# Editing a minibinder against PpsA

The target was the phthiocerol/phenolphthiocerol synthesis polyketide synthase type I PpsA, from Actinomycetes.

Target sequence: MPEPTARVQPDEIRRWLTERAAYYLECPVEELDPGSPLAELGLDSVYALTLCGDVEDRYGLVLEPSAAWDHPTLDALTAHLLAALERG

Starting minibinder sequence: PSRAHREEVYLRFLAREVRRGLARFAVAVAFNFVVEKGDDLSREIVVAVLTRFAALTGKLPDEARRLAQLALRNPDDPEVFQRHIDQVAAIFEN

This is the structural model for those sequences.
């Protein structure tokens, strides 16, 4: 079975991000609209930076400090991560 | 989110950034977050986290608490505010 990078799919990334956001917000994952801005869901700046650090640790990426503000929904951040992983 | 949960997340943030050599950035983010929120709870959480991190890393927890309290009570003078950020960050720097 290949390492997840060869088969990392948008649904896997979005699911993981949704689970992390739900953890920070202490709410059920099903209450998080992937198209809603995370700030409107209550994700504060420290949580946003901490989430970005979790992403970097999980996927071996380096993100700009503004990544969660530039890509402020679960869908947008998922797309950004996929693009970053595909850039070799 | 509960106060205990917020403290654990903020502690994780601080520990990660200090480990990365970014102590001043992490302290600046925490202090500016308190100014942005403008409430007593956010101030108390940040002071507690900085104090606890200093204690956990064998540094100066009473000094961290004192400097953070001074900085966050009167953030209106930018030179004084930045000086306190630098002083607290220095507690955590190698």
């Amino acid at each position: 079975m290949p390492e997840p990078t060869a088969r990392v799919q948008p649904d896997e990334i979005r699911r993981w991000l949704t689970e992390r956001a739900a953890y920070y917000l202490e709410c059920p994952v099903e209450e998080l609209d992937p198209g809603s801005p995370l700030a409107e869901l209550g994700l504060d700046s420290v949580y946003a930076l901490t989430l970005c650090g979790d992403v970097e640790d999980r996927y071996g990426l380096v993100l700009e400090p503004s990544a969660a503000w530039d890509h402020p929904t679960l869908d947008a951040l998922t797309a950004h991560l996929l693009a970053a992983l595909e850039r070799g | 989110p509960s106060r205990a949960h917020r403290e654990e997340v903020y502690l994780r943030f601080l520990a990660r950034e200090v480990r990365r050599g970014l102590a001043r950035f992490a302290v600046a983010v925490a202090f500016n977050f308190v100014v942005e929120k403008g409430d007593d709870l956010s101030r108390e959480i940040v002071v507690a986290v900085l104090t606890r991190f200093a204690a956990l890393t064998g540094k100066l927890p009473d000094e961290a608490r004192r400097l953070a309290q001074l900085a966050l009570r009167n953030p209106d003078d930018p030179e004084v505010f930045q000086r306190h950020i630098d002083q607290v960050a220095a507690i955590f720097e190698n």

However plausible, all structures and binding effects here are computed predictions, not measurements.

## The center of the site and its acidic edges

Round 1 changed binder Phe25 to Ile. With the starting design as the running best, the predicted outcome was a loss. Phe25, on helix 2, had only grazed target Leu49, and the variant could not be placed reliably on the target. So faint a contact did not explain the loss.

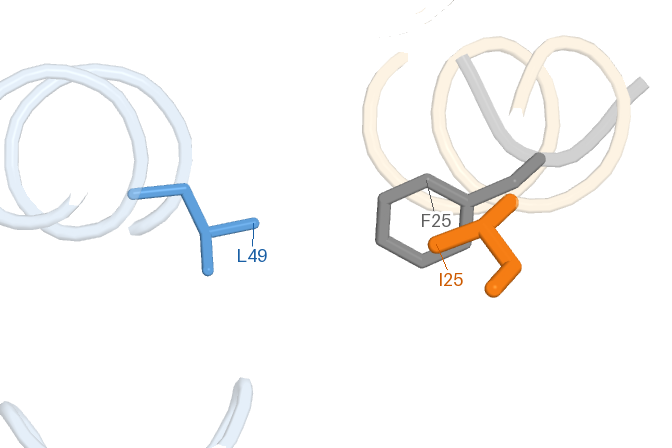
Binder Phe25 to Ile beside target Leu49, with the old side chain in gray, the new one in orange and the target residue in blue. Each close-up shows one of several predicted models, with close polar atoms joined by dashes; only those that persist from model to model count as bonds in the text.

Round 2 changed binder Arg16 to Ala, and the computed call was binding far weaker than the running best's. From helix 1, Arg16 had formed salt bridges with target Asp54 and Asp57, hydrogen-bonded to the backbone of Thr50 and lain against Gly53. The variant had no dependable pose. Alanine lacks the reach, charge and side-chain donors for those interactions, which probably accounted for the loss.

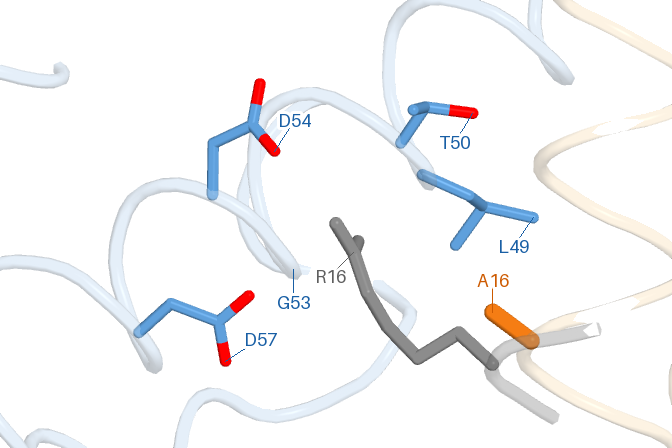
Binder Arg16 to Ala, with target Leu49, Thr50, Gly53, Asp54 and Asp57.

In round 3, the binder's Val29 to Leu variant was predicted to bind worse than the running best. Val29, on helix 2, had rested against target Leu49, whereas the variant's placement was uncertain. Leucine is also hydrophobic, so its extra length may have been the difficulty.

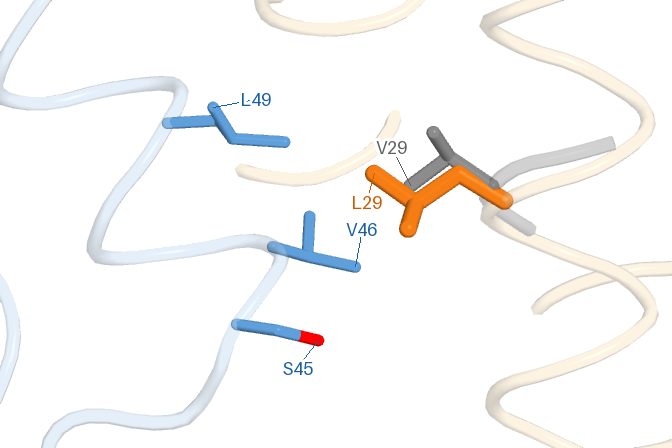
Binder Val29 to Leu, with target Ser45, Val46 and Leu49.

With Phe25 to Val in place for round 4, the modelled binder underperformed the running best. No clear binding arrangement emerged. Both aliphatic, beta-branched replacements had now lost, suggesting that the ring supported the binder's own structure beyond its light touch on target Leu49.

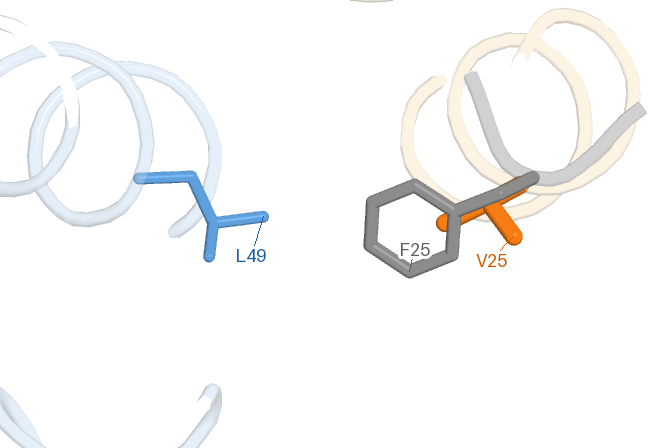
Binder Phe25 to Val beside target Leu49.

Round 5 changed binder Arg20 to Pro, and the prediction came down to worse binding than the running best. This helix 1 arginine had formed salt bridges with target Glu56 and Asp57. The variant's position on the target was unresolved, but proline removes the positive charge and may also have distorted the helix.

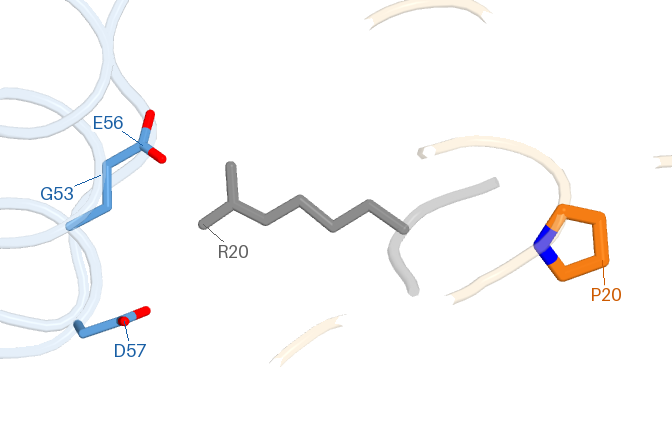
Binder Arg20 to Pro, with the variant laid onto the earlier design's pose near target Gly53, Glu56 and Asp57.

In round 6, Tyr10 to Asn in the binder produced far looser predicted binding than the running best. Tyr10, on helix 1, had hydrogen-bonded to target Asp44 while packing against Val46 and Tyr47. No trustworthy complex was obtained for the variant. Asparagine can form hydrogen bonds, but it was probably too short and polar to replace an aromatic ring tipped with a hydroxyl.

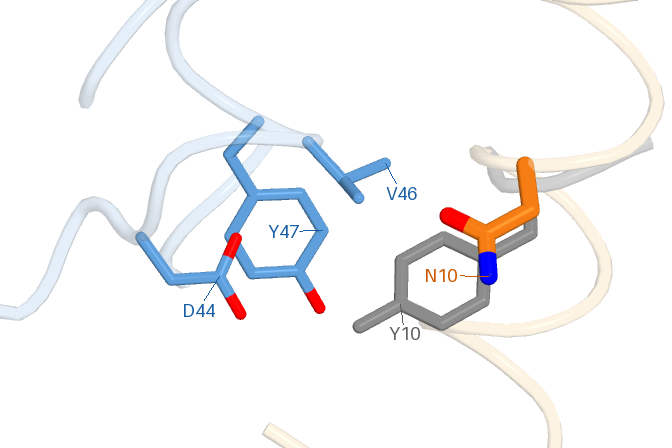
Binder Tyr10 to Asn, with target Asp44, Val46 and Tyr47.

The predicted outcome of round 7, binder Ala30 to Met, was a gain over the running best. Ala30, on helix 2, had made no lasting target contact, while methionine just reached target Val46. The longer nonpolar side chain may have filled space beside the interface, though that slight contact hardly explained the gain. Met30 was carried forward.

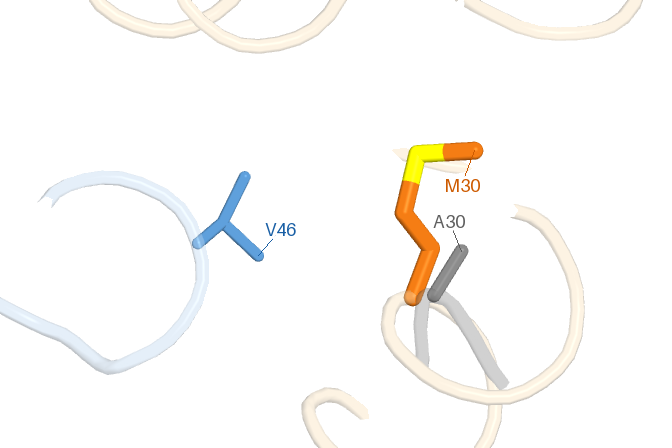
Binder Ala30 to Met beside target Val46.

Round 8 changed binder Arg20 to Tyr, and computed binding was greatly weakened relative to the running best. The variant found no convincing pose. Tyrosine, like proline, cannot form salt bridges with target Glu56 and Asp57, so the missing charge was the likeliest common cause.

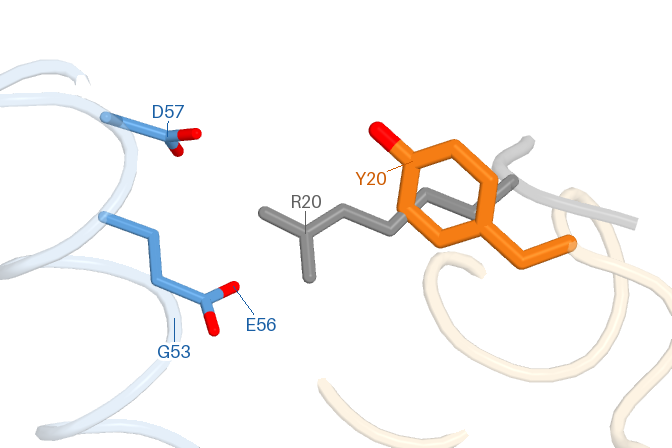
Binder Arg20 to Tyr, with target Gly53, Glu56 and Asp57.

## Around the target's tyrosines and Thr50

In round 9, the binder's Arg12 to Asn variant was predicted to bind about as well as the running best. Arg12, on helix 1, had touched target Thr50 and formed a salt bridge with Asp54, but it also sat near the like charge of target Arg20. Asparagine made no persistent contact, so losing both attraction and repulsion may have balanced out. Arg12 was retained.

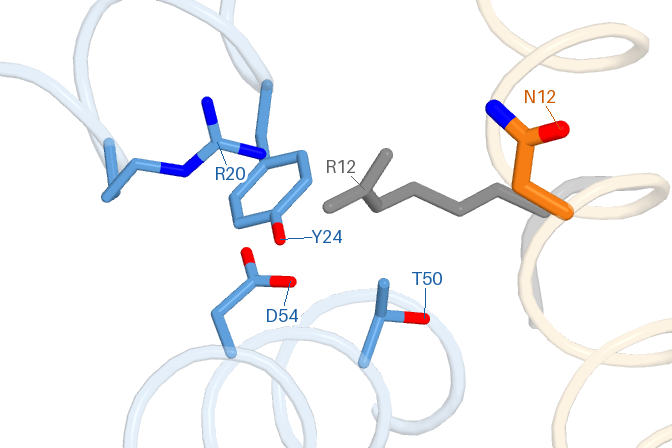
Binder Arg12 to Asn, with target Arg20, Tyr24, Thr50 and Asp54.

With Val9 to Ile and Phe33 to Thr in place for round 10, the modelled binder outperformed the running best. On helix 1, Ile9 kept valine's contacts with target Tyr24, Tyr47 and Thr50 and also reached Tyr23. On helix 2, Thr33 lay against target Asp44 and Val46, as phenylalanine had. Elsewhere, binder Val29 gained contact with target Ser45 and Val46, while binder Pro1 lost target Tyr47 and binder Phe13 lost target Thr50.

Isoleucine may have filled the space among the tyrosines more fully, and threonine may have suited the polar edge at target Asp44. Neither edit was tested alone, so neither could be credited. Both were carried forward.

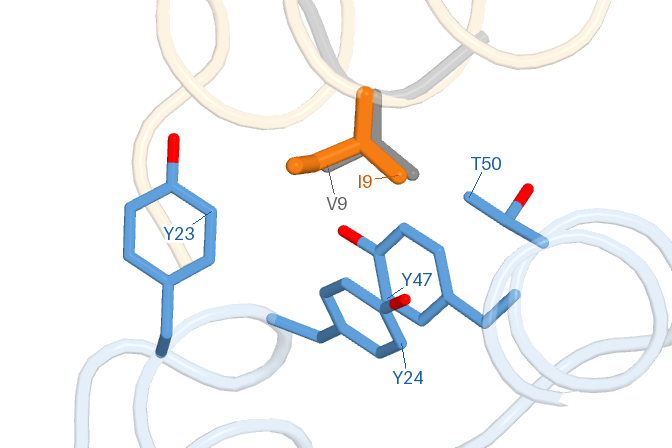
Binder Val9 to Ile, with target Tyr23, Tyr24, Tyr47 and Thr50.

Round 11 changed binder Phe13 to Ile, and the upshot was far worse predicted binding than the running best. From helix 1, the ring had covered target Val46 and Leu49, whereas isoleucine met Leu49 and Thr50. Binder Arg12 also lost contact with target Thr50. New packing of binder Phe25 against target Pro65 and a hydrogen bond from binder Glu36 to target Ser45 did not compensate. The hydrophobic patch seemed to need the ring's breadth.

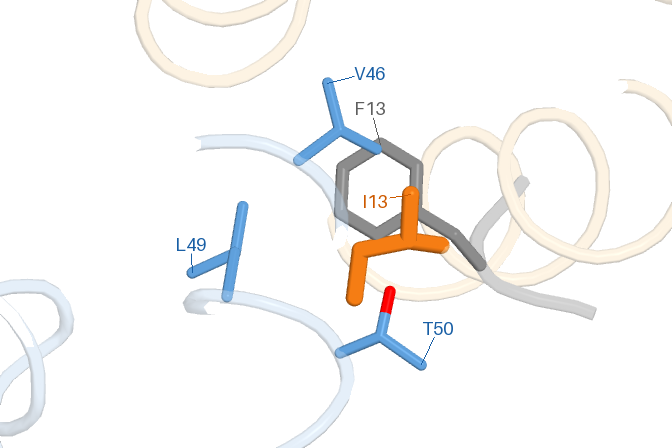
Binder Phe13 to Ile, with target Val46, Leu49 and Thr50.

## Charged positions in and beyond the interface

In round 12, Arg66 to Glu in the binder produced predicted binding roughly equivalent to the running best's. Neither side chain at this helix 4 position stayed in contact with the target, which was probably why reversing the charge mattered little. The edit was not kept.

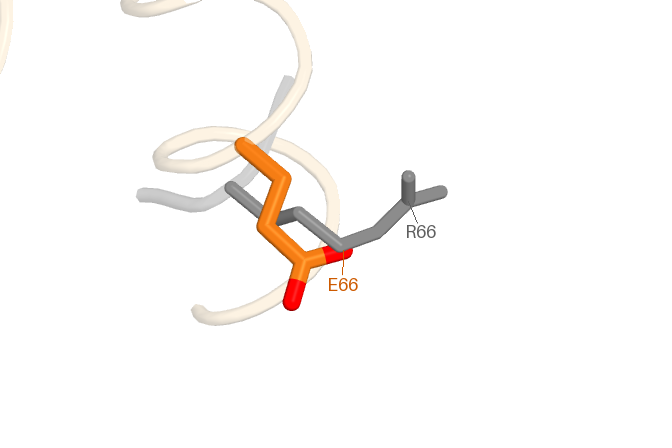
Binder Arg66 to Glu, with no target residue near enough to be drawn.

The computed outcome of round 13, binder Arg16 to Asn, was a large loss against the running best. Asparagine kept none of arginine's interactions with target Thr50, Gly53, Asp54 and Asp57, and binder Val29 lost contact with target Val46. Together with the alanine variant, this suggested that the position needed length and positive charge, and that polarity alone was insufficient.

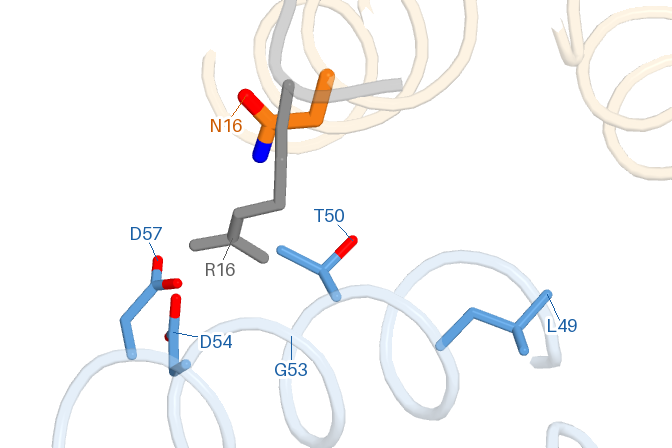
Binder Arg16 to Asn, with target Leu49, Thr50, Gly53, Asp54 and Asp57.

Round 14 combined binder Arg16 to Ile with Arg20 to Leu, and the call was much weaker predicted binding than the running best. Neither new residue engaged the target consistently. The salt bridges to target Asp54, Glu56 and Asp57 disappeared, and binder Ile9 lost contact with target Thr50. The edits' shares could not be separated, but nonpolar side chains appeared poorly suited to this acidic surface.

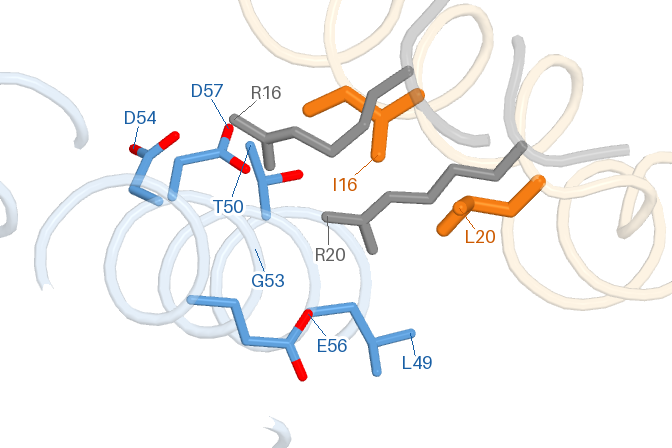
Binder Arg16 to Ile and Arg20 to Leu, with target Leu49, Thr50, Gly53, Asp54, Glu56 and Asp57.

## The packing surface and the binder's N-terminus

In round 15, the binder's Ile9 to Trp variant was predicted to bind far worse than the running best. Tryptophan kept all of isoleucine's partners and added target Arg20, but the surroundings shifted. Binder Tyr10 lost target Tyr47, binder Val29 lost target Ser45, and binder Pro1 traded target Glu26 for Tyr24, while binder His5 gained a hydrogen bond to target Glu26. The bulky ring probably disturbed the seating of both helices, outweighing the added contacts.

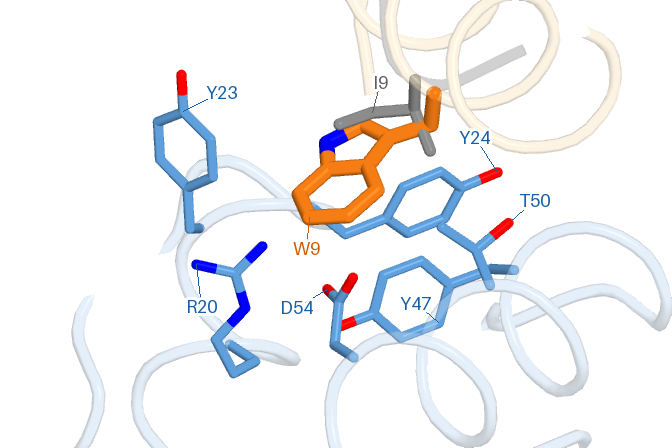
Binder Ile9 to Trp, with target Arg20, Tyr23, Tyr24, Tyr47, Thr50 and Asp54.

With Val29 to Arg in place for round 16, the modelled binder fell short of the running best. Valine had nestled against target Ser45, Val46 and Leu49, while arginine retained only Leu49. As with leucine earlier, a longer side chain seemed to fit less well, and here it also brought charge to a largely nonpolar spot.

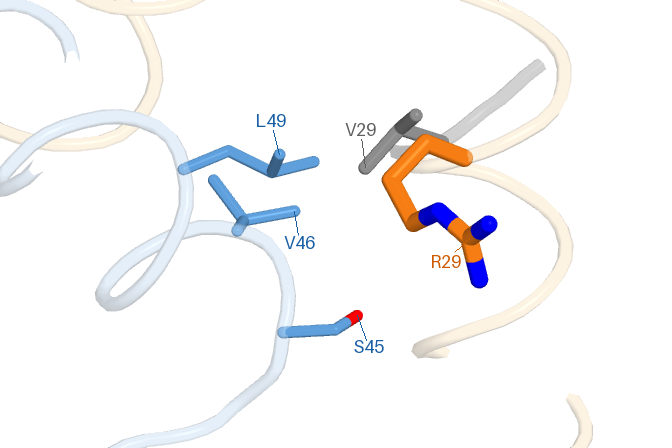
Binder Val29 to Arg, with target Ser45, Val46 and Leu49.

Round 17 changed binder Pro1 to Ser, and the prediction came down to better binding than the running best. In the N-terminal loop, proline had leaned on target Leu25 and Glu26, whereas serine only brushed Glu26. Binder Arg12 also lost its salt bridge with target Asp54. These contact changes did not explain the gain. Ser1 was carried forward.

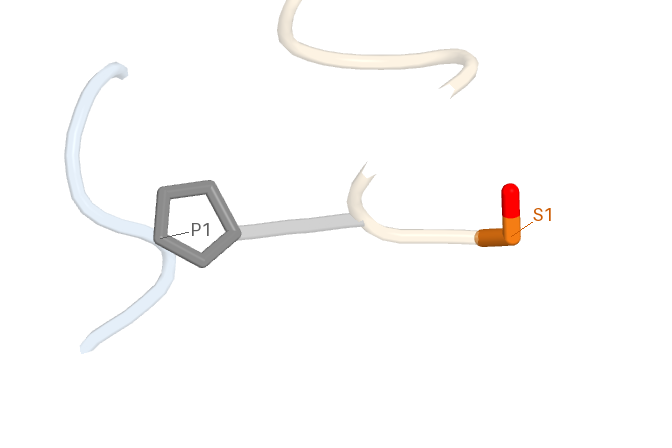
Binder Pro1 to Ser, with the old binder laid onto the new pose and no target residue near enough to be drawn.

## The whole interface

The overall best design carried Pro1 to Ser, Val9 to Ile, Ala30 to Met and Phe33 to Thr. Its predicted binding ranked far above the starting design's, and its interface was modelled with confidence.

Final minibinder sequence: SSRAHREEIYLRFLAREVRRGLARFAVAVMFNTVVEKGDDLSREIVVAVLTRFAALTGKLPDEARRLAQLALRNPDDPEVFQRHIDQVAAIFEN

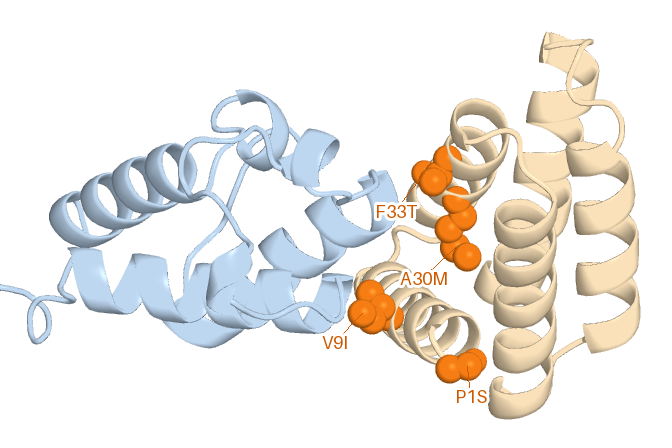
The whole final complex, with the target in pale blue, the binder in pale orange and the side chains that differ from the start as orange spheres.

The predictions favored long, positively charged side chains facing the target's acidic patch of Asp54, Glu56 and Asp57. Binder Arg16 and Arg20 supplied them, and every replacement tried fared worse. They also favored aromatic rings on helix 1, with binder Phe13 spanning target Val46 and Leu49, and binder Tyr10 combining packing with a hydrogen bond to target Asp44.

Aliphatic positions appeared sensitive to size. Compact valine was preferred at binder position 29, and isoleucine suited position 9 among the target's tyrosines far better than tryptophan. Binder Phe25 and Met30 were favored despite modest target contact, as was Ser1, while Thr33 was supported only in company with Ile9. Binder His5, hydrogen-bonded to the backbone of target Tyr23 and Tyr24, and binder Lys37, against target Asp44, also lined the final interface but were never edited.

On these predictions, the things to avoid were removing the charge at binder positions 16 and 20, replacing the rings at 10, 13 and 25 with smaller side chains, and overfilling positions 9 and 29.